Substitutions in a nanobody against a Proteus helix-turn-helix protein

An arginine projects from a helix at the heart of this site, flanked by hydrophobic side chains and close to an acidic loop. It belongs to the target, an HTH cro/C1-type domain-containing protein from Proteus, possibly represented here by a single domain. All structures and effects on binding below are computed, and none is measured.

Target sequence: MKNKKKKIDIKIGHFIRQRRLVLGLNGKDLAEKLNLSQQQISRYERGECSFSFYTLILFLKALDEDINNYIKCFDFESYLNN

Starting nanobody: QVQLVESGGGLVQPGGSLRLSCAASRSLSSFHAMGWYRQAPGKERESVASHTSRGITRYADSVKGRFTISRDNAKNTVYLQMNSLKPEDTAVYYCTTLESGAFDASWGQGTQVTVSS

Predicted structure:
């Protein structure tokens, strides 16, 4: 269970980082939008923090992304069955 | 994976203009975001401009007012219009994009821009 949770946190963090990079935002820019520290942004992006659903929505909003594109990127069924 | 090909680079005198193109292998309507980065010799790659499908545009402070990002959906092409060029703008310019639902960003191979008297 810990290994599966860590893997999904890493994938979500990577998804967030890729969006931030294409938009040209550095970690400080995103931190200011979310009222978080740069260190917290880095930890989320590296998968060292789990995303609550609320926190994920705030990240997606800050990155001008919608939940449907997020859902398309992830195979949640495989995580539930393994 | 979408393929991106940059073109339009070259040698130009200070104060001149260039228009960079980034041709995509898929429809631009499928992209969440598009951007331009540049990398000068000995420096880290830096963001220059970006544009989201919802119309949000961002420019680096160093290029604001001089560069304009745009797109032509019929040609599947993203543009960077560069005016009032300075020697400091000399770099390899890369386009980058993120398809809706894609996990990873795609990057072009780059086009050289040289601003020199």
């Amino acid at each position: 269970m810990k290994n599966k949770k860590k893997k999904i946190d890493i994938k979500i963090g990577h998804f967030i980082r890729q969006r931030r990079l294409v938009l040209g935002l550095n970690g400080k820019d995103l931190a200011e939008k979310l009222n978080l520290s740069q260190q917290q942004i880095s930890r989320y992006e590296r998968g060292e923090c789990s995303f609550s659903f609320y926190t994920l929505i705030l990240f997606l909003k800050a990155l001008d992304e919608d939940i449907n594109n997020y859902i398309k990127c992830f195979d949640f069924e495989s995580y539930l069955n393994n | 994976q979408v393929q991106l090909v940059e073109s339009g680079g070259g040698l130009v005198q200070p104060g001149g203009s260039l228009r960079l193109s980034c041709a995509a292998s898929r429809s631009l309507s499928s992209f969440h975001a598009m951007g331009w980065y540049r990398q000068a010799p000995g420096k880290e790659r830096e963001s220059v401009a970006s544009h989201t499908s919802r119309g949000i545009t961002r420019y680096a402070d160093s290029v604001k007012g001089r560069f304009t990002i745009s797109r032509d959906n019929a040609k599947n092409t993203v543009y960077l219009q560069m005016n009032s060029l300075k020697p400091e703008d000399t770099a390899v310019y890369y386009c980058t994009t993120l398809e809706s639902g894609a996990f990873d960003a795609s990057w072009g191979q780059g086009t050289q821009v040289t601003v020199s008297s």

Numbering runs sequentially along each chain, without an antibody numbering scheme. The arginine is the target's Arg19. Every substitution is in the nanobody, and each mutant is made from, and compared with, the best design so far, called the incumbent.

What does R54D/G101N, spanning CDR2 and CDR3, do? Predicted binding is reduced. The nanobody's Arg54 forms salt bridges with the target's Asp64 and Asp66, whereas Asp54 holds no lasting contact. Asn101 reaches the target's Lys72, but placing an acid beside an acidic loop probably outweighs that gain. The starting design remains the incumbent.

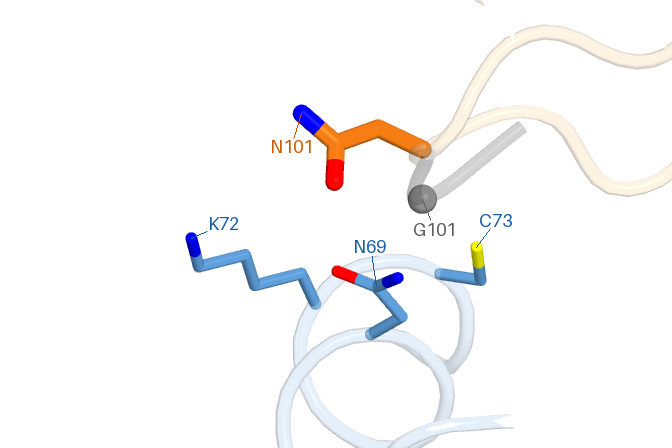
G101N near the target's Asn69, Lys72 and Cys73, with the old side chain gray, the new one orange and target residues blue. Dashes in these pictures mark polar contacts in a single prediction; the text follows the consensus of the predictions, so the two can differ.

How does T52N/T96M, also in CDR2 and CDR3, fare? Computed binding goes down. Thr52 hydrogen-bonds to the target's Asp64, while the longer Asn52 only grazes it, and the nanobody's His32 loses its backbone bonds to that region. Met96 lies against the target's Val22 as threonine does, so position 52 is the likelier culprit.

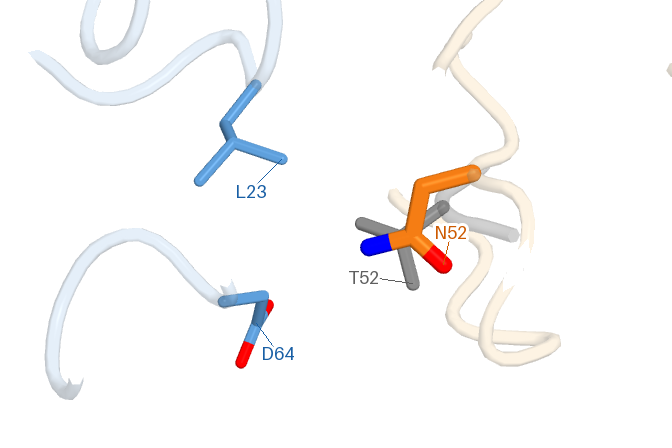
T52N beside the target's Leu23 and Asp64.

What follows from S100G in CDR3? Predicted binding is essentially unchanged, and the incumbent stays. Serine and glycine both merely brush the target's Asn69, suggesting that the hydroxyl contributes little in this design.

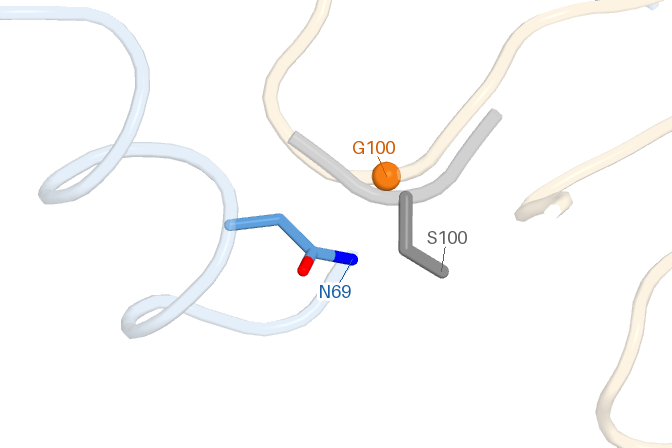
S100G beside the target's Asn69.

What about G35E/R58K, in CDR1 and CDR2? The pair is predicted to destabilize the complex severely. No reliable binding arrangement emerges, so only the old contacts offer clues. Gly35 lies close to the target's Val22, a poor neighbour for a buried charge. Arg58 bonds to the backbone of the target's Gly24 and pairs with its Asp29, a double role that lysine may not reproduce.

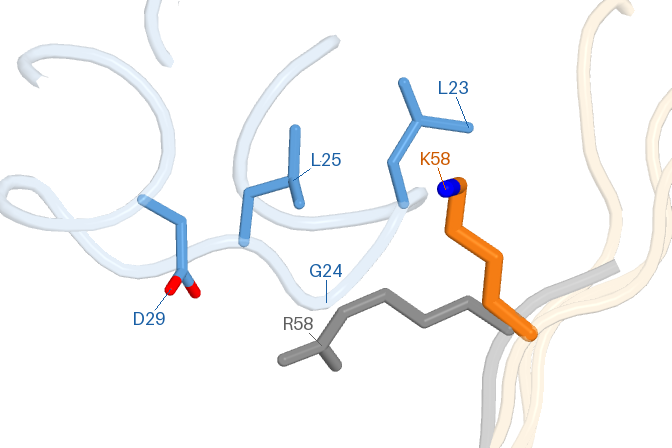
R58K near the target's Leu23, Gly24, Leu25 and Asp29, laid onto the earlier design's pose.

How does the complex respond to T96D/T97F at the base of CDR3? Computed binding drops sharply. Thr96 rests on the target's Val22 and Thr97 skims it, but the mutant cannot be placed with confidence. A charge against this hydrophobic side chain, an added bulky ring, or both may be responsible.

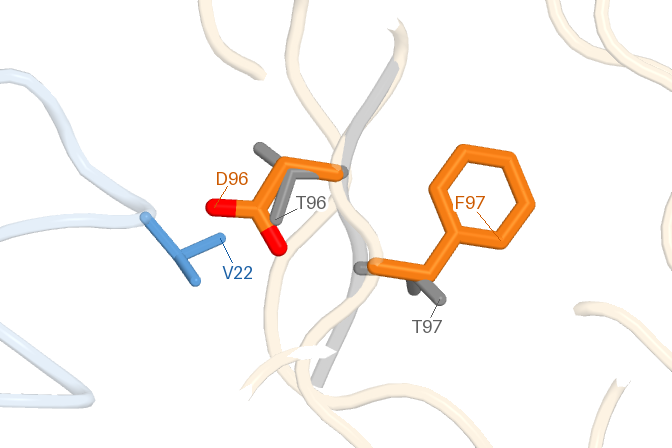
T96D/T97F around the target's Val22, laid onto the earlier design's pose.

Where does E99V/G101R, within CDR3, leave the design? Predicted binding stays about level, so neither substitution is kept. Valine gives up the faint contact of Glu99 with the target's Arg19, and Arg101 settles against the target's Lys72. Both side chains seem peripheral.

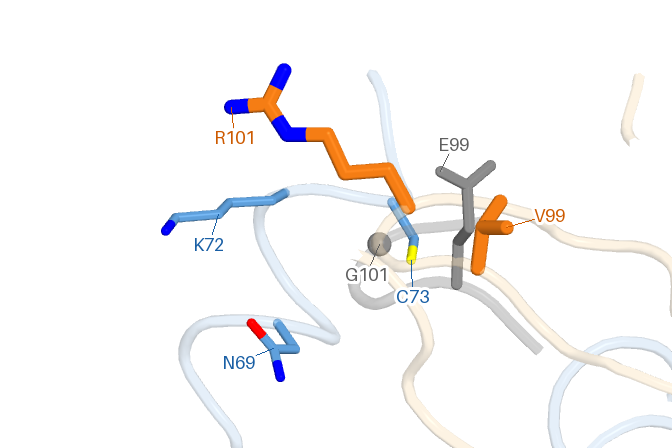
E99V/G101R, with the target's Asn69, Lys72 and Cys73.

What is the effect of L98T/A102Y in the same loop? The pair is expected to enhance affinity, and this mutant becomes the incumbent. Like leucine, Thr98 leans on the target's Arg19 and Val22, and Tyr102 retains alanine's backbone hydrogen bond to Arg19. These matching contacts do not explain the gain, and neither substitution can be credited alone.

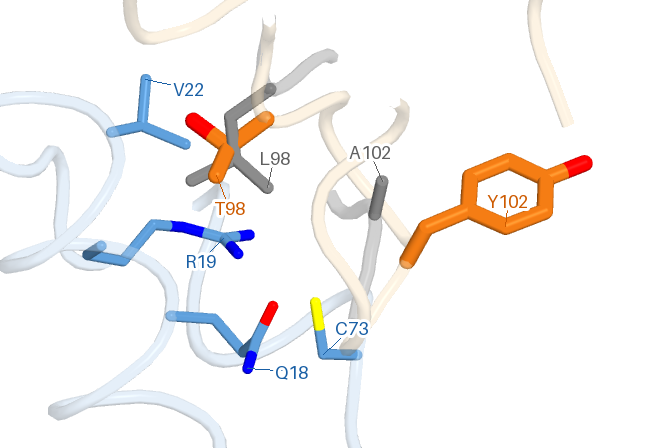
L98T/A102Y near the target's Gln18, Arg19, Val22 and Cys73.

What happens with T52S in CDR2? Predicted binding is improved, and Ser52 is carried forward. It keeps threonine's hydrogen bond to the target's Asp64. Elsewhere, Thr98 and Ser100 gain contact with the target's Gln18 and Asn69, while Arg54 loses its salt bridge to Asp64. Shedding a methyl group may let the interface settle without sacrificing the hydroxyl.

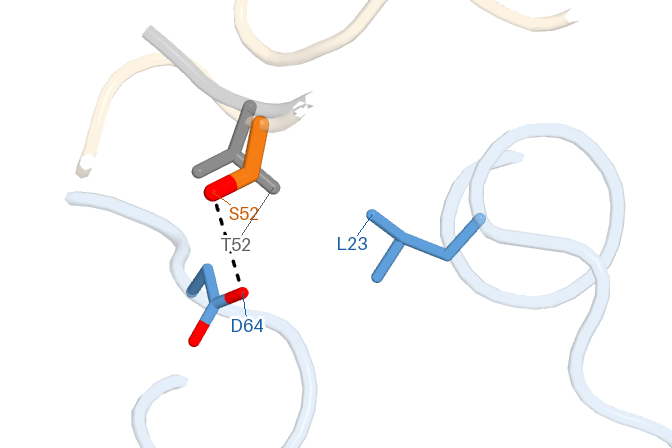
T52S beside the target's Leu23 and Asp64.

What comes of R54L/I56V, both in CDR2? Computed binding hardly moves, and the incumbent stands. Leu54 loses arginine's hydrogen bond to the backbone of the target's Asp64 but still rests against that residue. Val56, like isoleucine, scarcely reaches it. Position 54 apparently needs no positive charge in this background.

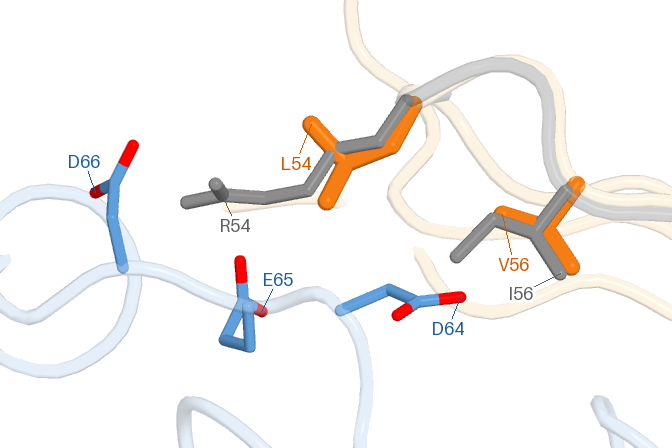
R54L/I56V beside the target's Asp64, Glu65 and Asp66.

How does M34I/D104Q, in CDR1 and CDR3, compare? It is expected to reduce affinity. Position 34 stays marginal to the target's Val22, and Gln104 preserves aspartate's hydrogen bond to the target's His14. The contacts leave the loss unexplained, though the missing charge or altered packing within the nanobody could matter.

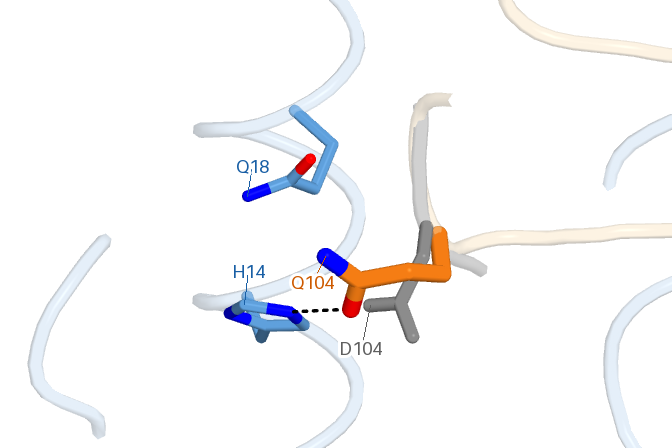
D104Q beside the target's His14 and Gln18.

What does G35L/S50R, in CDR1 and CDR2, bring? Predicted binding is greatly reduced. The mutant finds no dependable position on the target. In the incumbent, Gly35 sits by the target's Val22, and Ser50 fits against its Leu23 and bonds to that residue's backbone. Either enlargement could crowd this close approach.

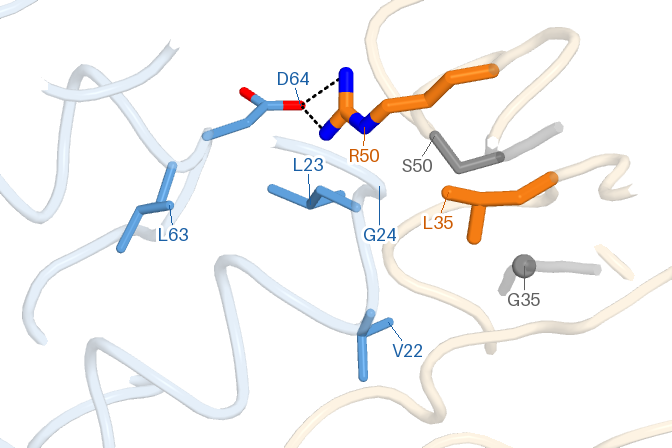
G35L/S50R near the target's Val22, Leu23, Gly24, Leu63 and Asp64.

And S53D, alone in CDR2? It is predicted to destabilize the complex strongly. Ser53 lies at the edge of the target's Asp64, whereas Asp53 forms a salt bridge with the target's Arg19 and a hydrogen bond with its Asn69. The nanobody's His32 also leaves the target's Leu23 and Leu63. Repulsion from the acidic loop may be shifting the nanobody, so a new salt bridge need not signal a better fit.

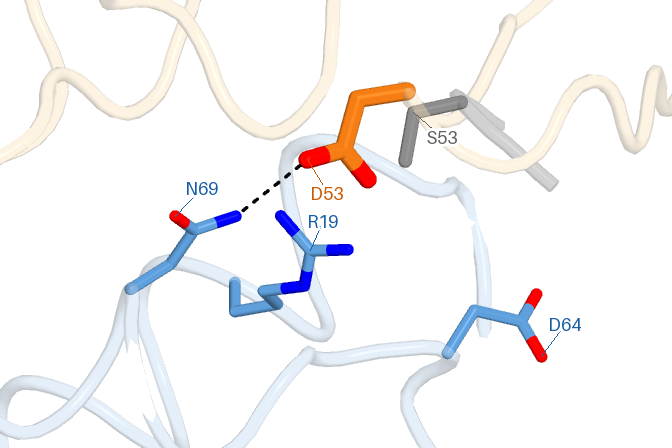
S53D with the target's Arg19, Asp64 and Asn69.

What results from R58A/D104H, in CDR2 and CDR3? Computed binding falls steeply. In this incumbent Arg58 lies against the target's Leu25, and alanine keeps no stable contact. His104 loses aspartate's hydrogen bond to the target's His14. Opposite edges of the interface loosen together, so their shares of the loss cannot be separated.

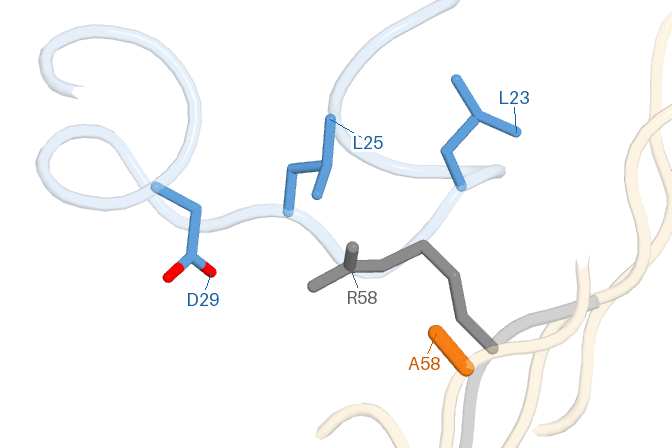
R58A near the target's Leu23, Leu25 and Asp29.

How does G101Y/D104Q in CDR3 turn out? Predicted binding is reduced. Tyr101 covers the target's Asn69 and Lys72, which glycine only approaches, but Ser100 loses its hydrogen bond to Asn69. Gln104 again bonds to the target's His14. Its presence in another weaker mutant casts suspicion on it, although it is never tried alone.

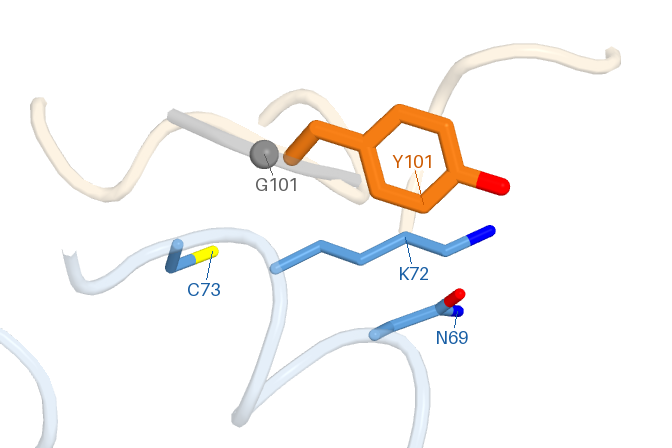
G101Y beside the target's Asn69, Lys72 and Cys73.

What does I56L in CDR2 change? Predicted binding is much the same, and Ile56 stays. Leucine makes fuller contact with the target's Asp64 than isoleucine does, but a hydrocarbon presumably has little to offer a carboxylate.

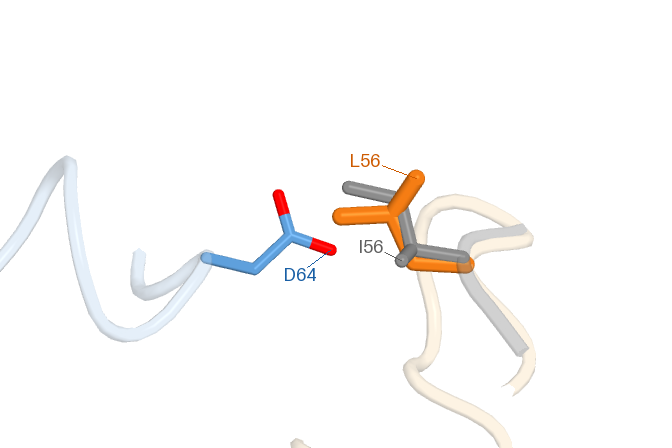
I56L beside the target's Asp64.

What of I56R/F103P, in CDR2 and CDR3? The pair is predicted to stabilize the complex, making this the new incumbent. Arg56 turns a glancing contact with the target's Asp64 into a salt bridge. Pro103 gives up phenylalanine's contacts with the target's Lys11, His14 and Phe74, yet stays against Phe15 and Cys73 and keeps the backbone bond to Arg19. Charge pairing and a stiffer CDR3 are both plausible causes.

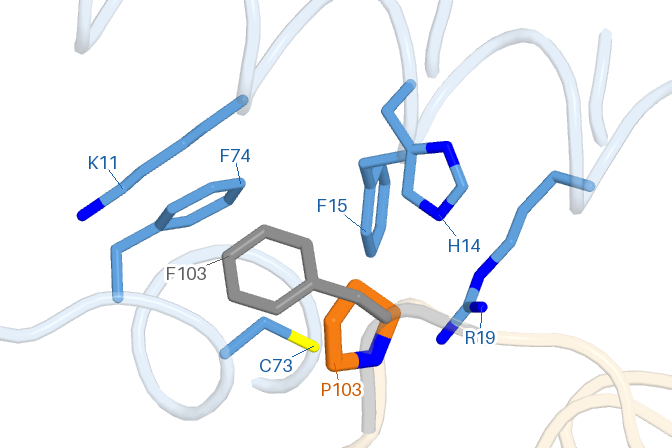
F103P among the target's Lys11, His14, Phe15, Arg19, Cys73 and Phe74.

How does H32F/R56F, in CDR1 and CDR2, perform? Computed binding goes down, and the incumbent holds. His32 nestles among the target's Arg19, Leu23 and Glu65 and bonds to the backbone of its Leu63, while Phe32 keeps no consistent contact. Phe56 forfeits the salt bridge to the target's Asp64. Both sites appear to want polar groups that phenylalanine lacks.

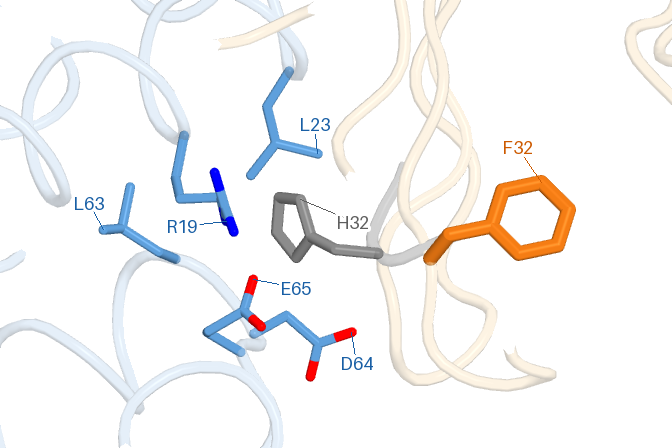
H32F near the target's Arg19, Leu23, Leu63, Asp64 and Glu65.

What is the outcome of S50H in CDR2? Predicted binding is roughly unchanged, so Ser50 remains. Histidine trades serine's bond to the backbone of the target's Leu23 for backbone bonds to Val22 and Gly24. Meanwhile Pro103 loses its bond to the target's Arg19, and the gains and losses seem to cancel.

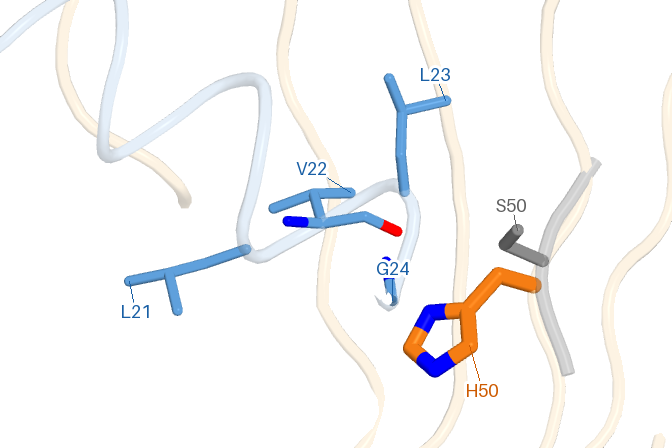
S50H beside the target's Leu21, Val22, Leu23 and Gly24.

What does G35Y in CDR1 do? It is expected to reduce affinity drastically and is not kept. Gly35 lies just off the target's Val22, and with tyrosine there no credible complex forms. Glutamate and leucine at this position accompany the same result, which suggests too little room for a sizeable side chain.

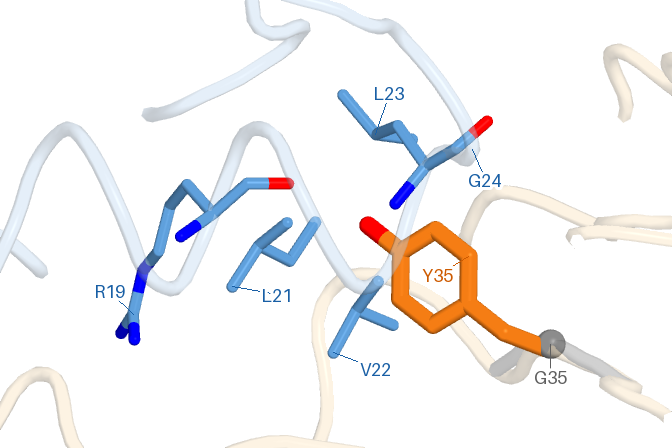
G35Y near the target's Arg19, Leu21, Val22, Leu23 and Gly24, laid onto the earlier design's pose.

The best design overall carries T52S/I56R/L98T/A102Y/F103P. Its predicted binding is greatly improved over the start, and its interface is modelled with confidence.

Final nanobody: QVQLVESGGGLVQPGGSLRLSCAASRSLSSFHAMGWYRQAPGKERESVASHSSRGRTRYADSVKGRFTISRDNAKNTVYLQMNSLKPEDTAVYYCTTTESGYPDASWGQGTQVTVSS

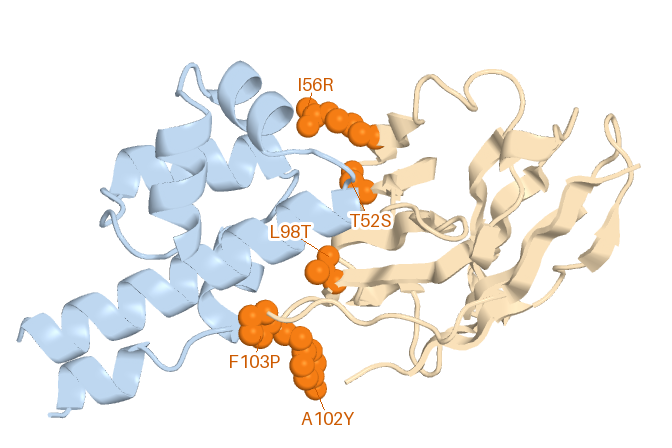
The whole final complex, with the target pale blue, the nanobody pale orange and side chains that differ from the start as orange spheres.

The predictions favor a close fit around the target's Leu21 to Gly24. On the nanobody, this means glycine at 35, threonines at 96 and 98 against Val22, and hydrogen-bond donors at 37, 50 and 58 for the exposed target backbone. Arg58 also pairs with the target's Asp29. The target's Arg19 is held by the CDR3 backbone at 99, 102 and 103, with Pro103 against its Phe15 and Cys73 and Asp104 bonded to its His14.

Around the target's Asp64, the predictions favor histidine at nanobody position 32, a small hydroxyl at 52 and arginine at 56. They argue against acids at 53 or 54, bulk at 35 and charge beside the target's Val22. With less certainty, since these substitutions come in pairs, they also argue against replacing His32, Arg58 or Asp104.